# A nanobody against the FecR C-terminal domain

The surface considered here lay toward the end of the target chain, where short strands alternated with loops and hydrophobic side chains were interspersed with charged ones. The target was a bacterial FecR C-terminal domain-containing protein, possibly a single domain of it, and the binder was a nanobody of 118 residues.

Target sequence: MEYISWKDGYMQLNKATLTDVLKKIGRYYNIEFNYDAALNLQDQTCSGKLFLSDNLNDVLESFSKMTFLEYITMNDGVIYIDRPGKL

Starting nanobody: QVQLQESGGGLVQAGGSLRLSCAASGTFNNIFRYGWYRQAPGKEREFVATIRGRRRADYADSVKGRFTISRDNAKNTVYLQMNSLKPEDTAVYYCAVRPPPSRSKIYWGQGTQVTVSS

A model of the two together, with the target as the first chain:
């Protein structure tokens, strides 16, 4: 059963779709994510606890480790999600 | 769609410094990542440095603390500041980009020669 639920300072993820997780994070922190449709994030899921803090970077780092994705900050304040790698 | 032109190579004595530049031109929306690679005679091309997004940089162990990668997005240009150069740094240096999407091909410059004399 796929779901996202709130608990004592974290989101509980059970096969939660990556696009849904990013929407929740974006709404909570009032930030915009962008990513290439070719990543097919809507077809990927993650499970675990995503601890939420006052520091957005900690949350993004935890998300990246959980999903094996990378976040990339550009000058426009948008956070881009991409595959990890040197290029 | 992307063309890369390196510049700034040359001959320098050990302990010296050089600054490489790579200007990107062509049809593209954003370049999230630039890389510098190098190839010495008889060796495989090896990773030197990458900059991802605004400021996230990674370096090969052999150049950490001596080389600094940076970028100027307004000019679509990436730089490699090379300090404390050693003869072992002698190589042709290439810049590389992979414009979005993530699975696109890697574009390479034609290279610039760096020669470090003892």
């Amino acid at each position: 059963m796929e779901y996202i639920s709130w608990k004592d300072g974290y989101m509980q993820l059970n096969k939660a779709t990556l696009t849904d997780v990013l929407k929740k994070i974006g709404r909570y922190y009032n930030i915009e994510f962008n990513y290439d449709a070719a990543l097919n994030l809507q077809d990927q899921t993650c499970s675990g606890k995503l601890f939420l803090s006052d520091n957005l970077n900690d949350v993004l780092e935890s998300f990246s480790k959980m999903t094996f994705l990378e976040y990339i900050t550009m000058n426009d304040g948008v956070i881009y999600i991409d595959r990890p790698g040197k290029l | 769609q992307v063309q890369l032109q390196e510049s700034g190579g040359g001959l320098v004595q050990a302990g010296g410094s050089l600054r490489l530049s790579c200007a990107a031109s062509g049809t593209f929306n954003n370049i999230f990542r630039y890389g510098w690679y190098r190839q010495a005679p008889g060796k495989e091309r090896e990773f030197v440095a990458t900059i991802r997004g605004r400021r996230r940089a990674d370096y090969a162990d052999s150049v950490k603390g001596r080389f600094t990668i940076s970028r100027d997005n307004a000019k679509n240009t990436v730089y490699l500041q090379m300090n404390s150069l050693k003869p072992e740094d002698t190589a042709v240096y290439y810049c590389a980009v992979r414009p979005p999407p993530s699975r696109s091909k890697i574009y390479w410059g034609q290279g610039t020669q760096v020669t470090v004399s003892s």

All structures and all shifts in binding came from computation, and none was checked by experiment. Residues were numbered sequentially along each chain, not by an antibody scheme. In each round a script mutated the reference, meaning the best design so far, and the variant was compared with it. The mutations always belonged to the nanobody, whose binding loops are called CDR1, CDR2 and CDR3.

## CDR1, CDR3 and the end of the target chain

Round 1 introduced Arg98→Ser/Arg103→Lys in CDR3. Neither arginine had known partners, since the starting design could not be placed reliably on the target. Predicted affinity fell, and the starting design remained the reference. The variant's position was equally uncertain, so contacts offered no explanation.

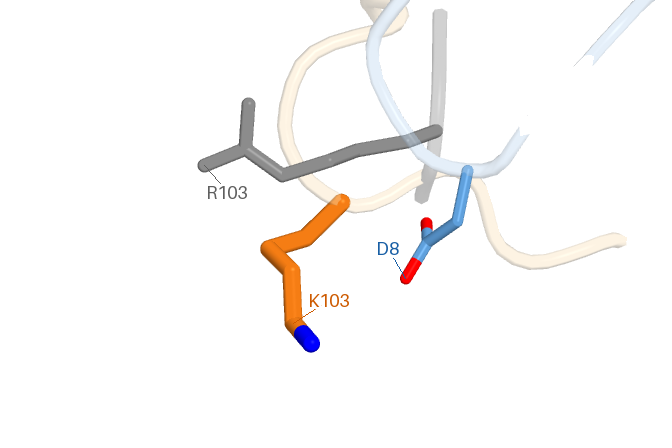
Arg103→Lys with target Asp8, the old binder overlaid on the new pose, showing the old side chain in gray, the new one in orange and target residues in blue. These views use one predicted model apiece and draw its polar contacts as dashes; some don't hold up in repeat predictions, and the text doesn't count them.

Round 2 made Phe32→Ile/Arg33→Lys in CDR1, again at residues without assignable contacts. The calculation favored the pair, which became the reference. A defined interface emerged: Ile32 rested against target Ile72, Met74 and Tyr80, while Lys33 hydrogen-bonded to the backbone of Arg83, Gly85 and Lys86 and lay along Leu87. A compact aliphatic group plausibly suited the hydrophobic patch, and an amine the loop's carbonyl oxygens, though the two effects could not be separated.

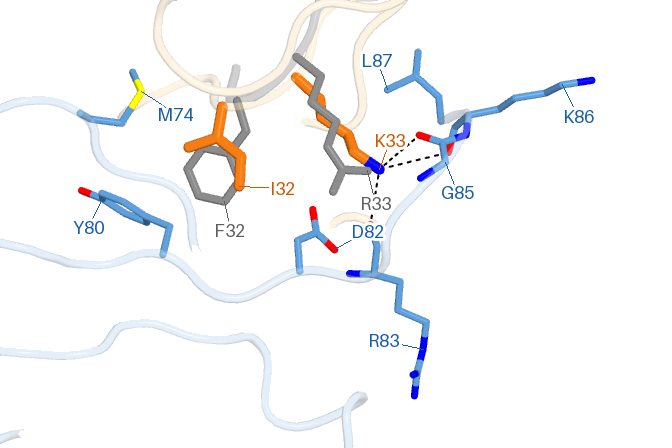
Arg33→Lys/Phe32→Ile with target Met74, Tyr80, Asp82, Arg83, Gly85, Lys86 and Leu87.

In round 3, Gly35→Glu/Ser102→Asp altered a CDR1 residue that grazed target Leu87 and a CDR3 residue that grazed Asp36. The combination was predicted to be severely damaging and was dropped. No dependable binding mode remained. Asp102 may have repelled Asp36, or Glu35 may have lacked room where glycine had been.

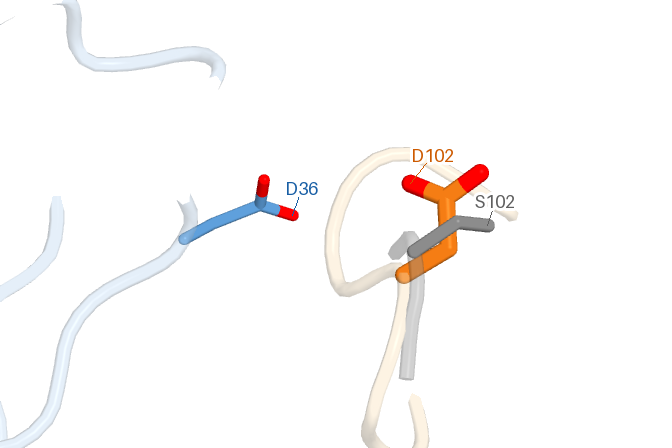
Ser102→Asp with target Asp36, the variant overlaid on the earlier pose.

Round 4 combined Lys33→Tyr/Ala96→Glu/Ser102→Asn. Lys33 had held the backbone of the target's terminal loop, while Ala96 and Ser102 had only brushed Leu87 and Asp36, respectively. Predicted affinity fell steeply, and the reference stood. The variant could not be positioned with confidence. Losing the lysine's amine was a likely cause, although a new charge beside Leu87 could also have contributed.

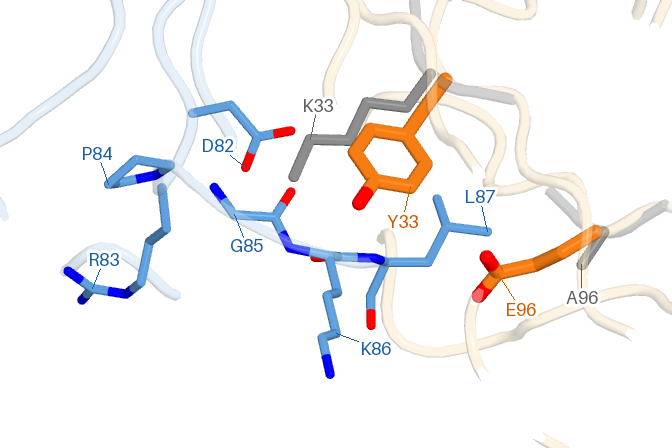
Lys33→Tyr/Ala96→Glu with target Asp82 through Leu87, the variant overlaid on the earlier pose.

## The strand around target Glu70 and the neighboring patch

Round 5 tested Arg52→Asn/Gly53→Asn/Arg98→Lys. In CDR2, Arg52 had formed a salt bridge with target Glu70 and leaned on Ile72, and Gly53 had skimmed Ile72, Thr73 and Met74. Arg98 had lain against Leu87 and hydrogen-bonded to its backbone. The calculation disfavored the set, which was discarded. With the pose now uncertain, no single cause could be identified, but crowding of the strand by Asn53 was one possibility.

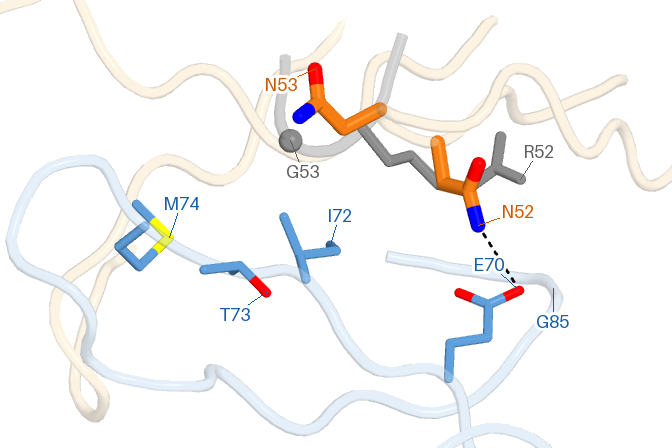
Arg52→Asn/Gly53→Asn with target Glu70, Ile72, Thr73, Met74 and Gly85.

Arg52→Asp/Arg103→Leu/Ile106→Thr followed in round 6. The arginines had paired with target Glu70 and Asp82, respectively, and Ile106 had lightly contacted Leu87. This variant was predicted to be highly damaging and was not kept. Its placement was unresolved. Both salt-bridge partners had been removed, and an aspartate facing Glu70 probably added repulsion.

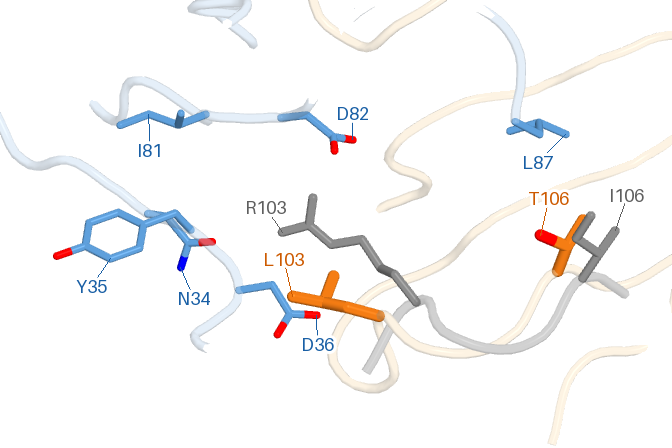
Arg103→Leu/Ile106→Thr with target Asn34, Tyr35, Asp36, Ile81, Asp82 and Leu87, the variant overlaid on the earlier pose.

Round 7 applied Ile32→Arg/Arg103→Pro to the residue on the target's Ile72, Met74 and Tyr80 patch and to the partner of Asp82. Predicted affinity declined, leaving the reference unchanged. The model no longer settled on a pose. A charged group would be poorly suited to that patch, and proline could not replace the salt bridge.

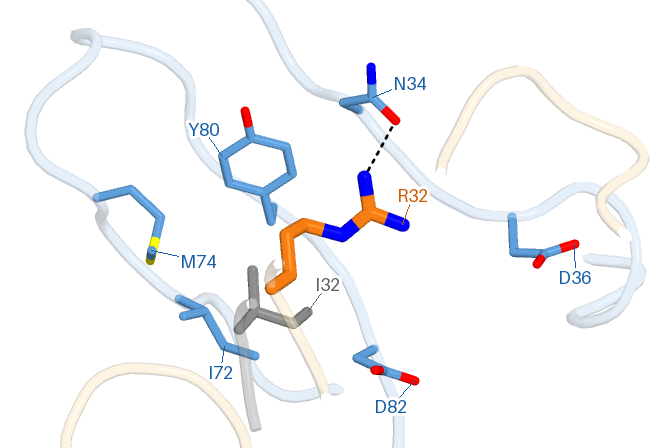
Ile32→Arg with target Asn34, Asp36, Ile72, Met74, Tyr80 and Asp82.

In round 8, Gly53→Ile/Pro101→Arg replaced residues in marginal contact with target Ile72 to Met74 and with Asp36, respectively. The pair was disfavored by the calculation and set aside. No trustworthy contacts remained to explain this. Glycine and proline both shape the backbone in unusual ways, so either loop may have been distorted.

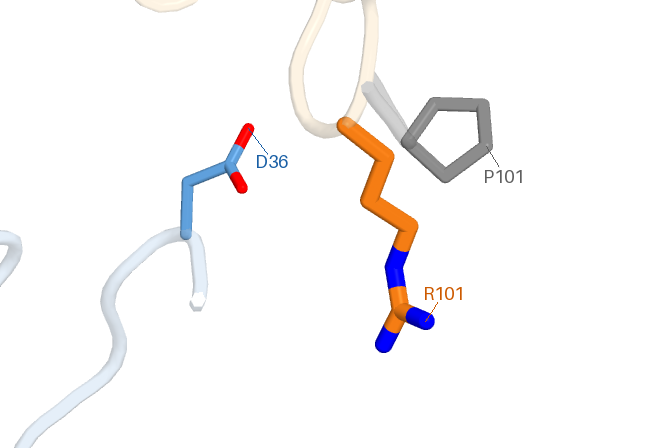
Pro101→Arg with target Asp36, the variant overlaid on the earlier pose.

Round 9 comprised Gly53→Ser/Arg56→Val/Val97→Pro. Gly53 had bordered the target strand, Arg56 had paired with Glu70, and Val97 had just reached Leu87. Predicted affinity dropped sharply, and the mutations were rejected. The binding mode was again undefined. Proline may have disturbed the base of CDR3, and the two CDR2 changes added bulk at one position and removed charge at another.

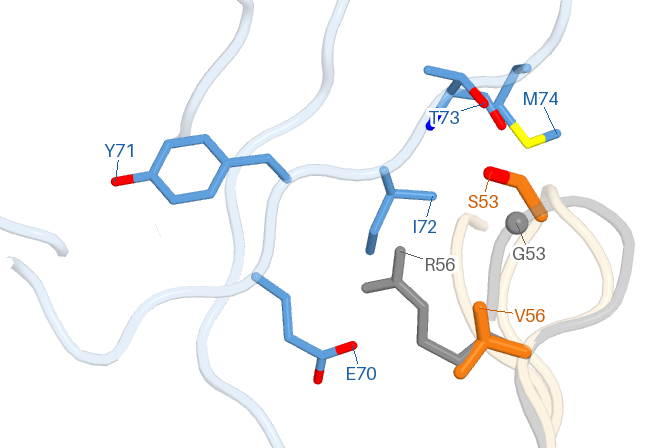
Arg56→Val/Gly53→Ser with target Glu70 through Met74, the variant overlaid on the earlier pose.

Round 10 brought Asn29→Ser/Arg52→Asn/Asp58→Asn. Of the old residues, only Arg52 had made persistent contacts, with target Glu70 and Ile72. The set was predicted to be advantageous and became the reference. Asn52 hydrogen-bonded to Glu70 and stayed against Ile72, Asn58 met Gly85, and Ser29 remained uninvolved. Elsewhere, nanobody Lys33 gained a salt bridge to Glu70, while Arg54 paired with Glu61 and bonded to the Tyr71 backbone. The shorter residue 52 may have allowed this rearrangement, and neutralizing Asp58 may have helped near an acidic surface. Since Asn52 had also appeared in round 5, the accompanying mutations evidently mattered.

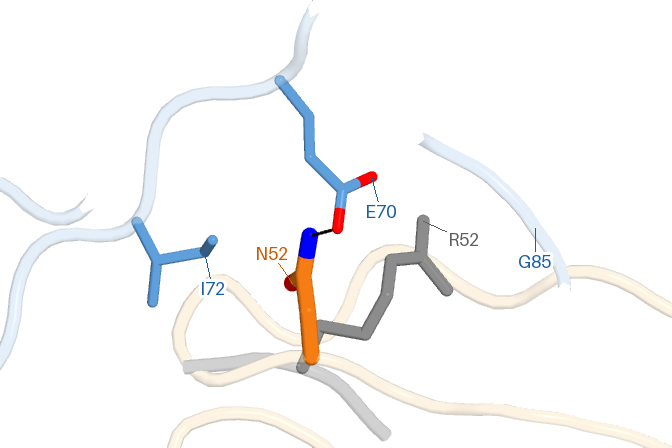
Arg52→Asn with target Glu70, Ile72 and Gly85.

## Target Asp82, Leu87 and the Tyr80 flank

Round 11 examined Tyr34→Met/Arg56→Asn/Arg98→Lys. Tyr34 had grazed target Leu87, Arg56 was by then paired with Glu61, and Arg98 had held the side chain and backbone of Leu87. Predicted affinity rose, and all three were carried forward. Lys98 formed a salt bridge with Asp82 while still lying against Leu87. Met34 remained peripheral, and Asn56 had no lasting partner. Nanobody Thr50, Arg54 and Pro101 gained contact with Leu87, Thr73 and Tyr35, respectively, as Arg103 withdrew from Tyr35 and Asp36. The new ion pair may have helped offset the lost one. Asn52 and Lys98 now both belonged to favored designs, which cast further suspicion on Asn53 in round 5.

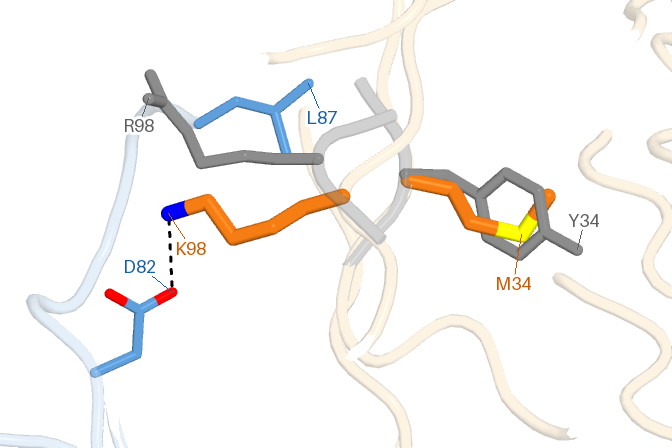
Arg98→Lys/Tyr34→Met with target Asp82 and Leu87.

In round 12, Asn30→Gly/Pro100→Arg changed a CDR1 residue that touched target Met74 and hydrogen-bonded to Asp76, and a CDR3 residue resting on Tyr80. The calculation disfavored the variant, so it was not retained. Arg100 paired with Asp76 and contacted Met74 and Tyr80, but Gly30 scarcely reached Met74. Nanobody Tyr37 and Thr50 also lost their packing with Leu87, and Arg54 left Thr73. The added salt bridge apparently did not compensate for a looser fit elsewhere.

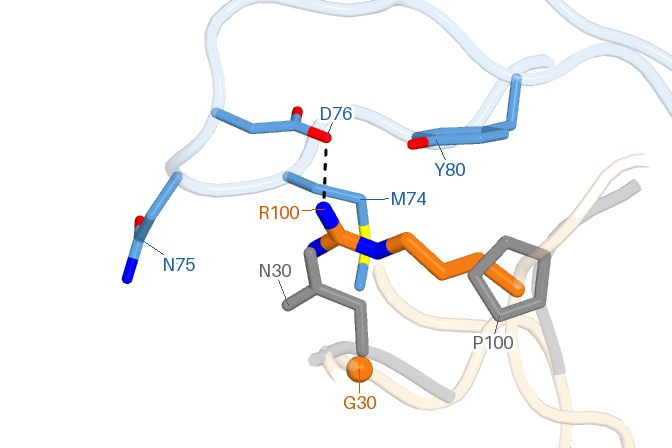
Pro100→Arg/Asn30→Gly with target Met74, Asn75, Asp76 and Tyr80.

Round 13 consisted of Asn30→Tyr/Lys33→Arg/Ile106→Thr. Asn30 had engaged target Met74 and Asp76, and Ile106 had sat against Leu87. Lys33 had bridged Glu70 and Asp82 while binding the terminal loop. The result was a large fall in predicted affinity, and the reference was kept. No reliable pose survived. Arginine preserved the charge, but its broad guanidinium group may not have fitted the lysine's site, and the other mutations could also have been responsible.

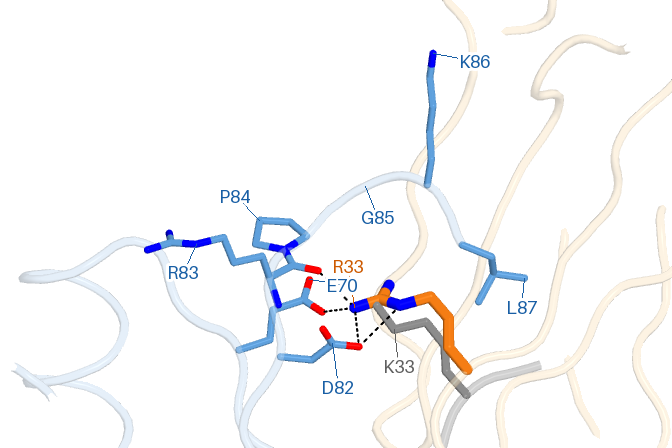
Lys33→Arg with target Glu70 and Asp82 through Leu87.

Round 14 paired Thr50→Ser/Pro101→Ile. Thr50 had hydrogen-bonded to the backbone of target Gly85 and nestled against Gly85, Lys86 and Leu87. Pro101 had covered Asn34, Tyr35, Asp36 and Tyr80. The changes were predicted to be damaging and were abandoned. Ser50 kept the hydrogen bond without the packing, and Ile101 only brushed Asp36. Nanobody Tyr37 lost its packing with Leu87, although Lys33 gained a bond to the Lys86 backbone. Threonine's methyl group and proline's ring seemed to provide a close fit that their replacements lacked.

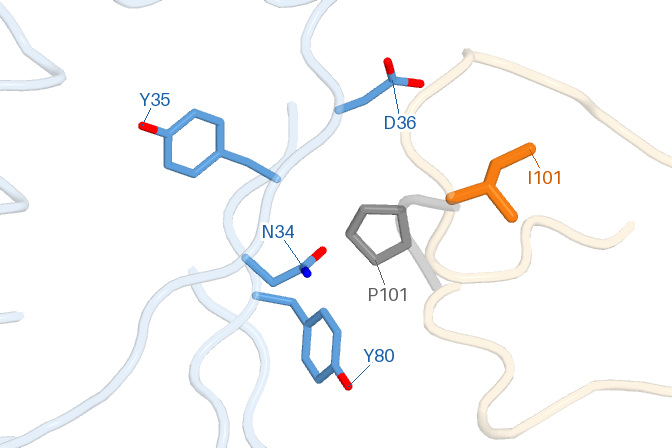
Pro101→Ile with target Asn34, Tyr35, Asp36 and Tyr80.

## The CDR3 edge and the central strands

Round 15 made Ser102→Gly/Ser104→Thr/Ile106→Leu in CDR3. Neither serine had a steady partner, while Ile106 had adjoined target Leu87. The calculation favored the variant, making it the new reference. Leu106 preserved the hydrophobic contact, Gly102 and Thr104 stayed clear of the target, and the unmutated Lys105 gained a salt bridge to Asp36. The benefit may therefore have been indirect, arising from a change in loop shape.

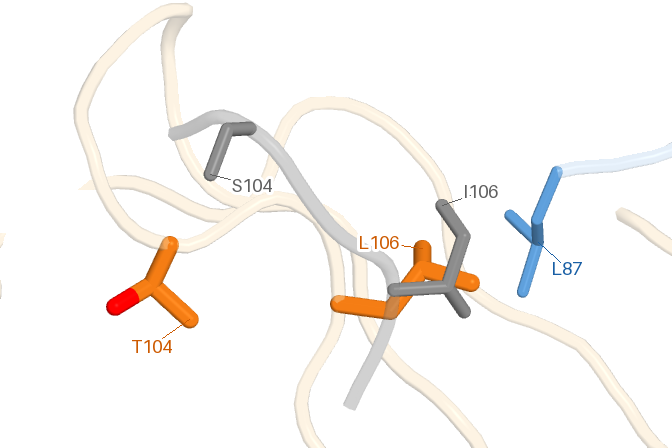
Ile106→Leu/Ser104→Thr with target Leu87.

Round 16 introduced Ile32→Leu/Asn52→Arg/Pro101→Arg. Ile32 had rested on target Ile72 and Tyr80, Asn52 had engaged Glu70 and Ile72, and Pro101 had spanned Asn34 to Asp36 and Tyr80. Predicted affinity fell markedly, and the set was discarded. The complex could no longer be modelled with assurance. Arg52 had been compatible with an earlier pose, but two long cations may have been too much for the rearranged interface.

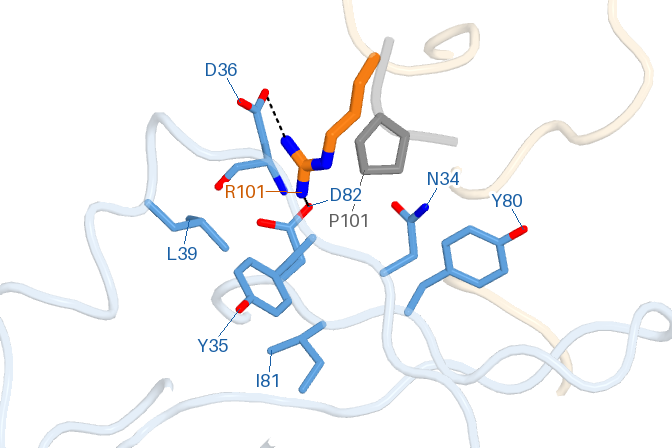
Pro101→Arg with target Asn34, Tyr35, Asp36, Leu39, Tyr80, Ile81 and Asp82.

In round 17 the mutations were Gly53→Arg/Arg54→Asn/Lys98→Arg. Gly53 had lain lightly beside the target strand, and Lys98 had engaged Asp82 and Leu87. Arg54 had paired with Glu61, hydrogen-bonded to Tyr71 and stretched along Tyr71 to Thr73. The calculation strongly disfavored this variant, and it was rejected. Arg98 retained the lysine's contacts, and Arg53 reached Ile72 and Asn75. Asn54 kept only the Tyr71 backbone bond and contact with Ile72. Nanobody Asn30 and Ile32 shifted toward Asn75 and Met74, giving up Asp76 and Ile72, and Asn52 loosened against Glu70. Loss of the long reach of Arg54, together with bulk at position 53, offered the likeliest explanation.

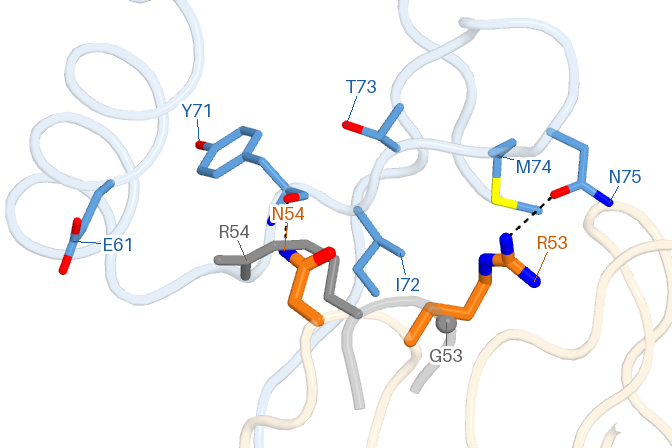
Arg54→Asn/Gly53→Arg with target Glu61 and Tyr71 through Asn75.

Round 18 tested Ile32→Leu/Met34→Phe/Gly53→Asn. Ile32 had contacted target Ile72 and Tyr80, whereas Met34 and Gly53 had only skimmed Leu87 and Ile72 to Met74, respectively. The combination was predicted to be very damaging and was not adopted. The new residues made much the same contacts, but nanobody Asn30 lost Met74 and Asp76, and Arg54 lost Ile72. Asn58 and Pro101 picked up Pro84 and Met74. Small changes in shape may have displaced neighboring residues, though these contacts did not fully explain so large a fall.

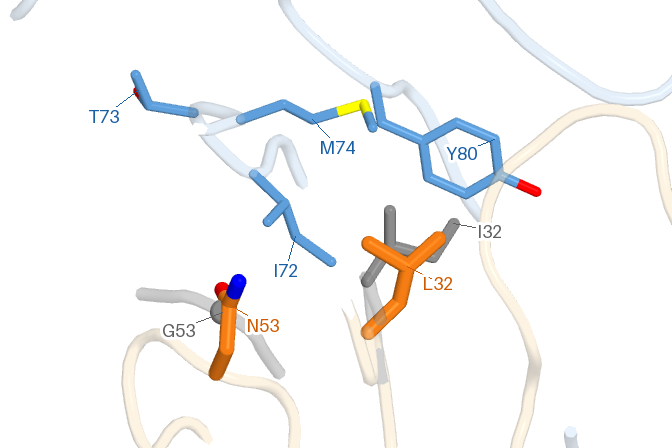
Ile32→Leu/Gly53→Asn with target Ile72, Thr73, Met74 and Tyr80.

## The interface as a whole

The best design was that of round 15, which accumulated the mutations of rounds 2, 10, 11 and 15. Its predicted affinity was far above that of the start, and its interface was modelled with confidence.

Final nanobody: QVQLQESGGGLVQAGGSLRLSCAASGTFSNIIKMGWYRQAPGKEREFVATINGRRNANYADSVKGRFTISRDNAKNTVYLQMNSLKPEDTAVYYCAVKPPPGRTKLYWGQGTQVTVSS

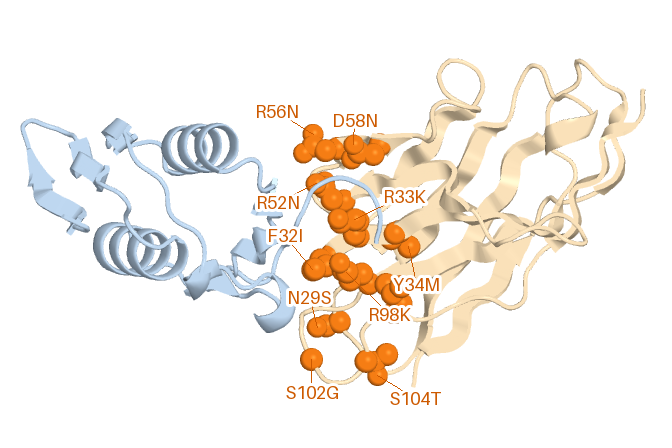
The final complex, with the target in pale blue, the nanobody in pale orange and side chains differing from the start as orange spheres.

The predictions favored well-placed cations against the target's acidic residues. Nanobody Lys33 was central, joining Glu70, Asp82 and the backbone of the terminal loop. Arg54 reached Glu61 and Tyr71, Lys98 paired with Asp82, and Lys105 with Asp36. Short, neutral hydrogen-bond donors completed the polar contacts, with Asn52 facing Glu70 and Asn30 facing Asp76.

They also favored compact, closely fitting side chains between those charges. Nanobody Ile32 lay on target Ile72 and Tyr80, Pro100 on Tyr80, and Pro101 across Tyr80 and Asn34 to Asp36. The target's last residues, Gly85 to Leu87, were enclosed by Thr50, Asn58, Leu106 and the framework residues Tyr37 and Phe47. That arrangement might differ if the native chain continued beyond Leu87.

Because mutations always came in groups, the warnings for individual positions remained inferences. The calculation disfavored every variant that introduced an acidic residue, gave position 53 a side chain, placed threonine at 106, or replaced Asn30, Ile32, Lys33, Thr50, Arg54, Pro100 or Pro101. Added arginines fared no better, even when one formed a new salt bridge, so the predictions favored positive charge only where it preserved the surrounding fit.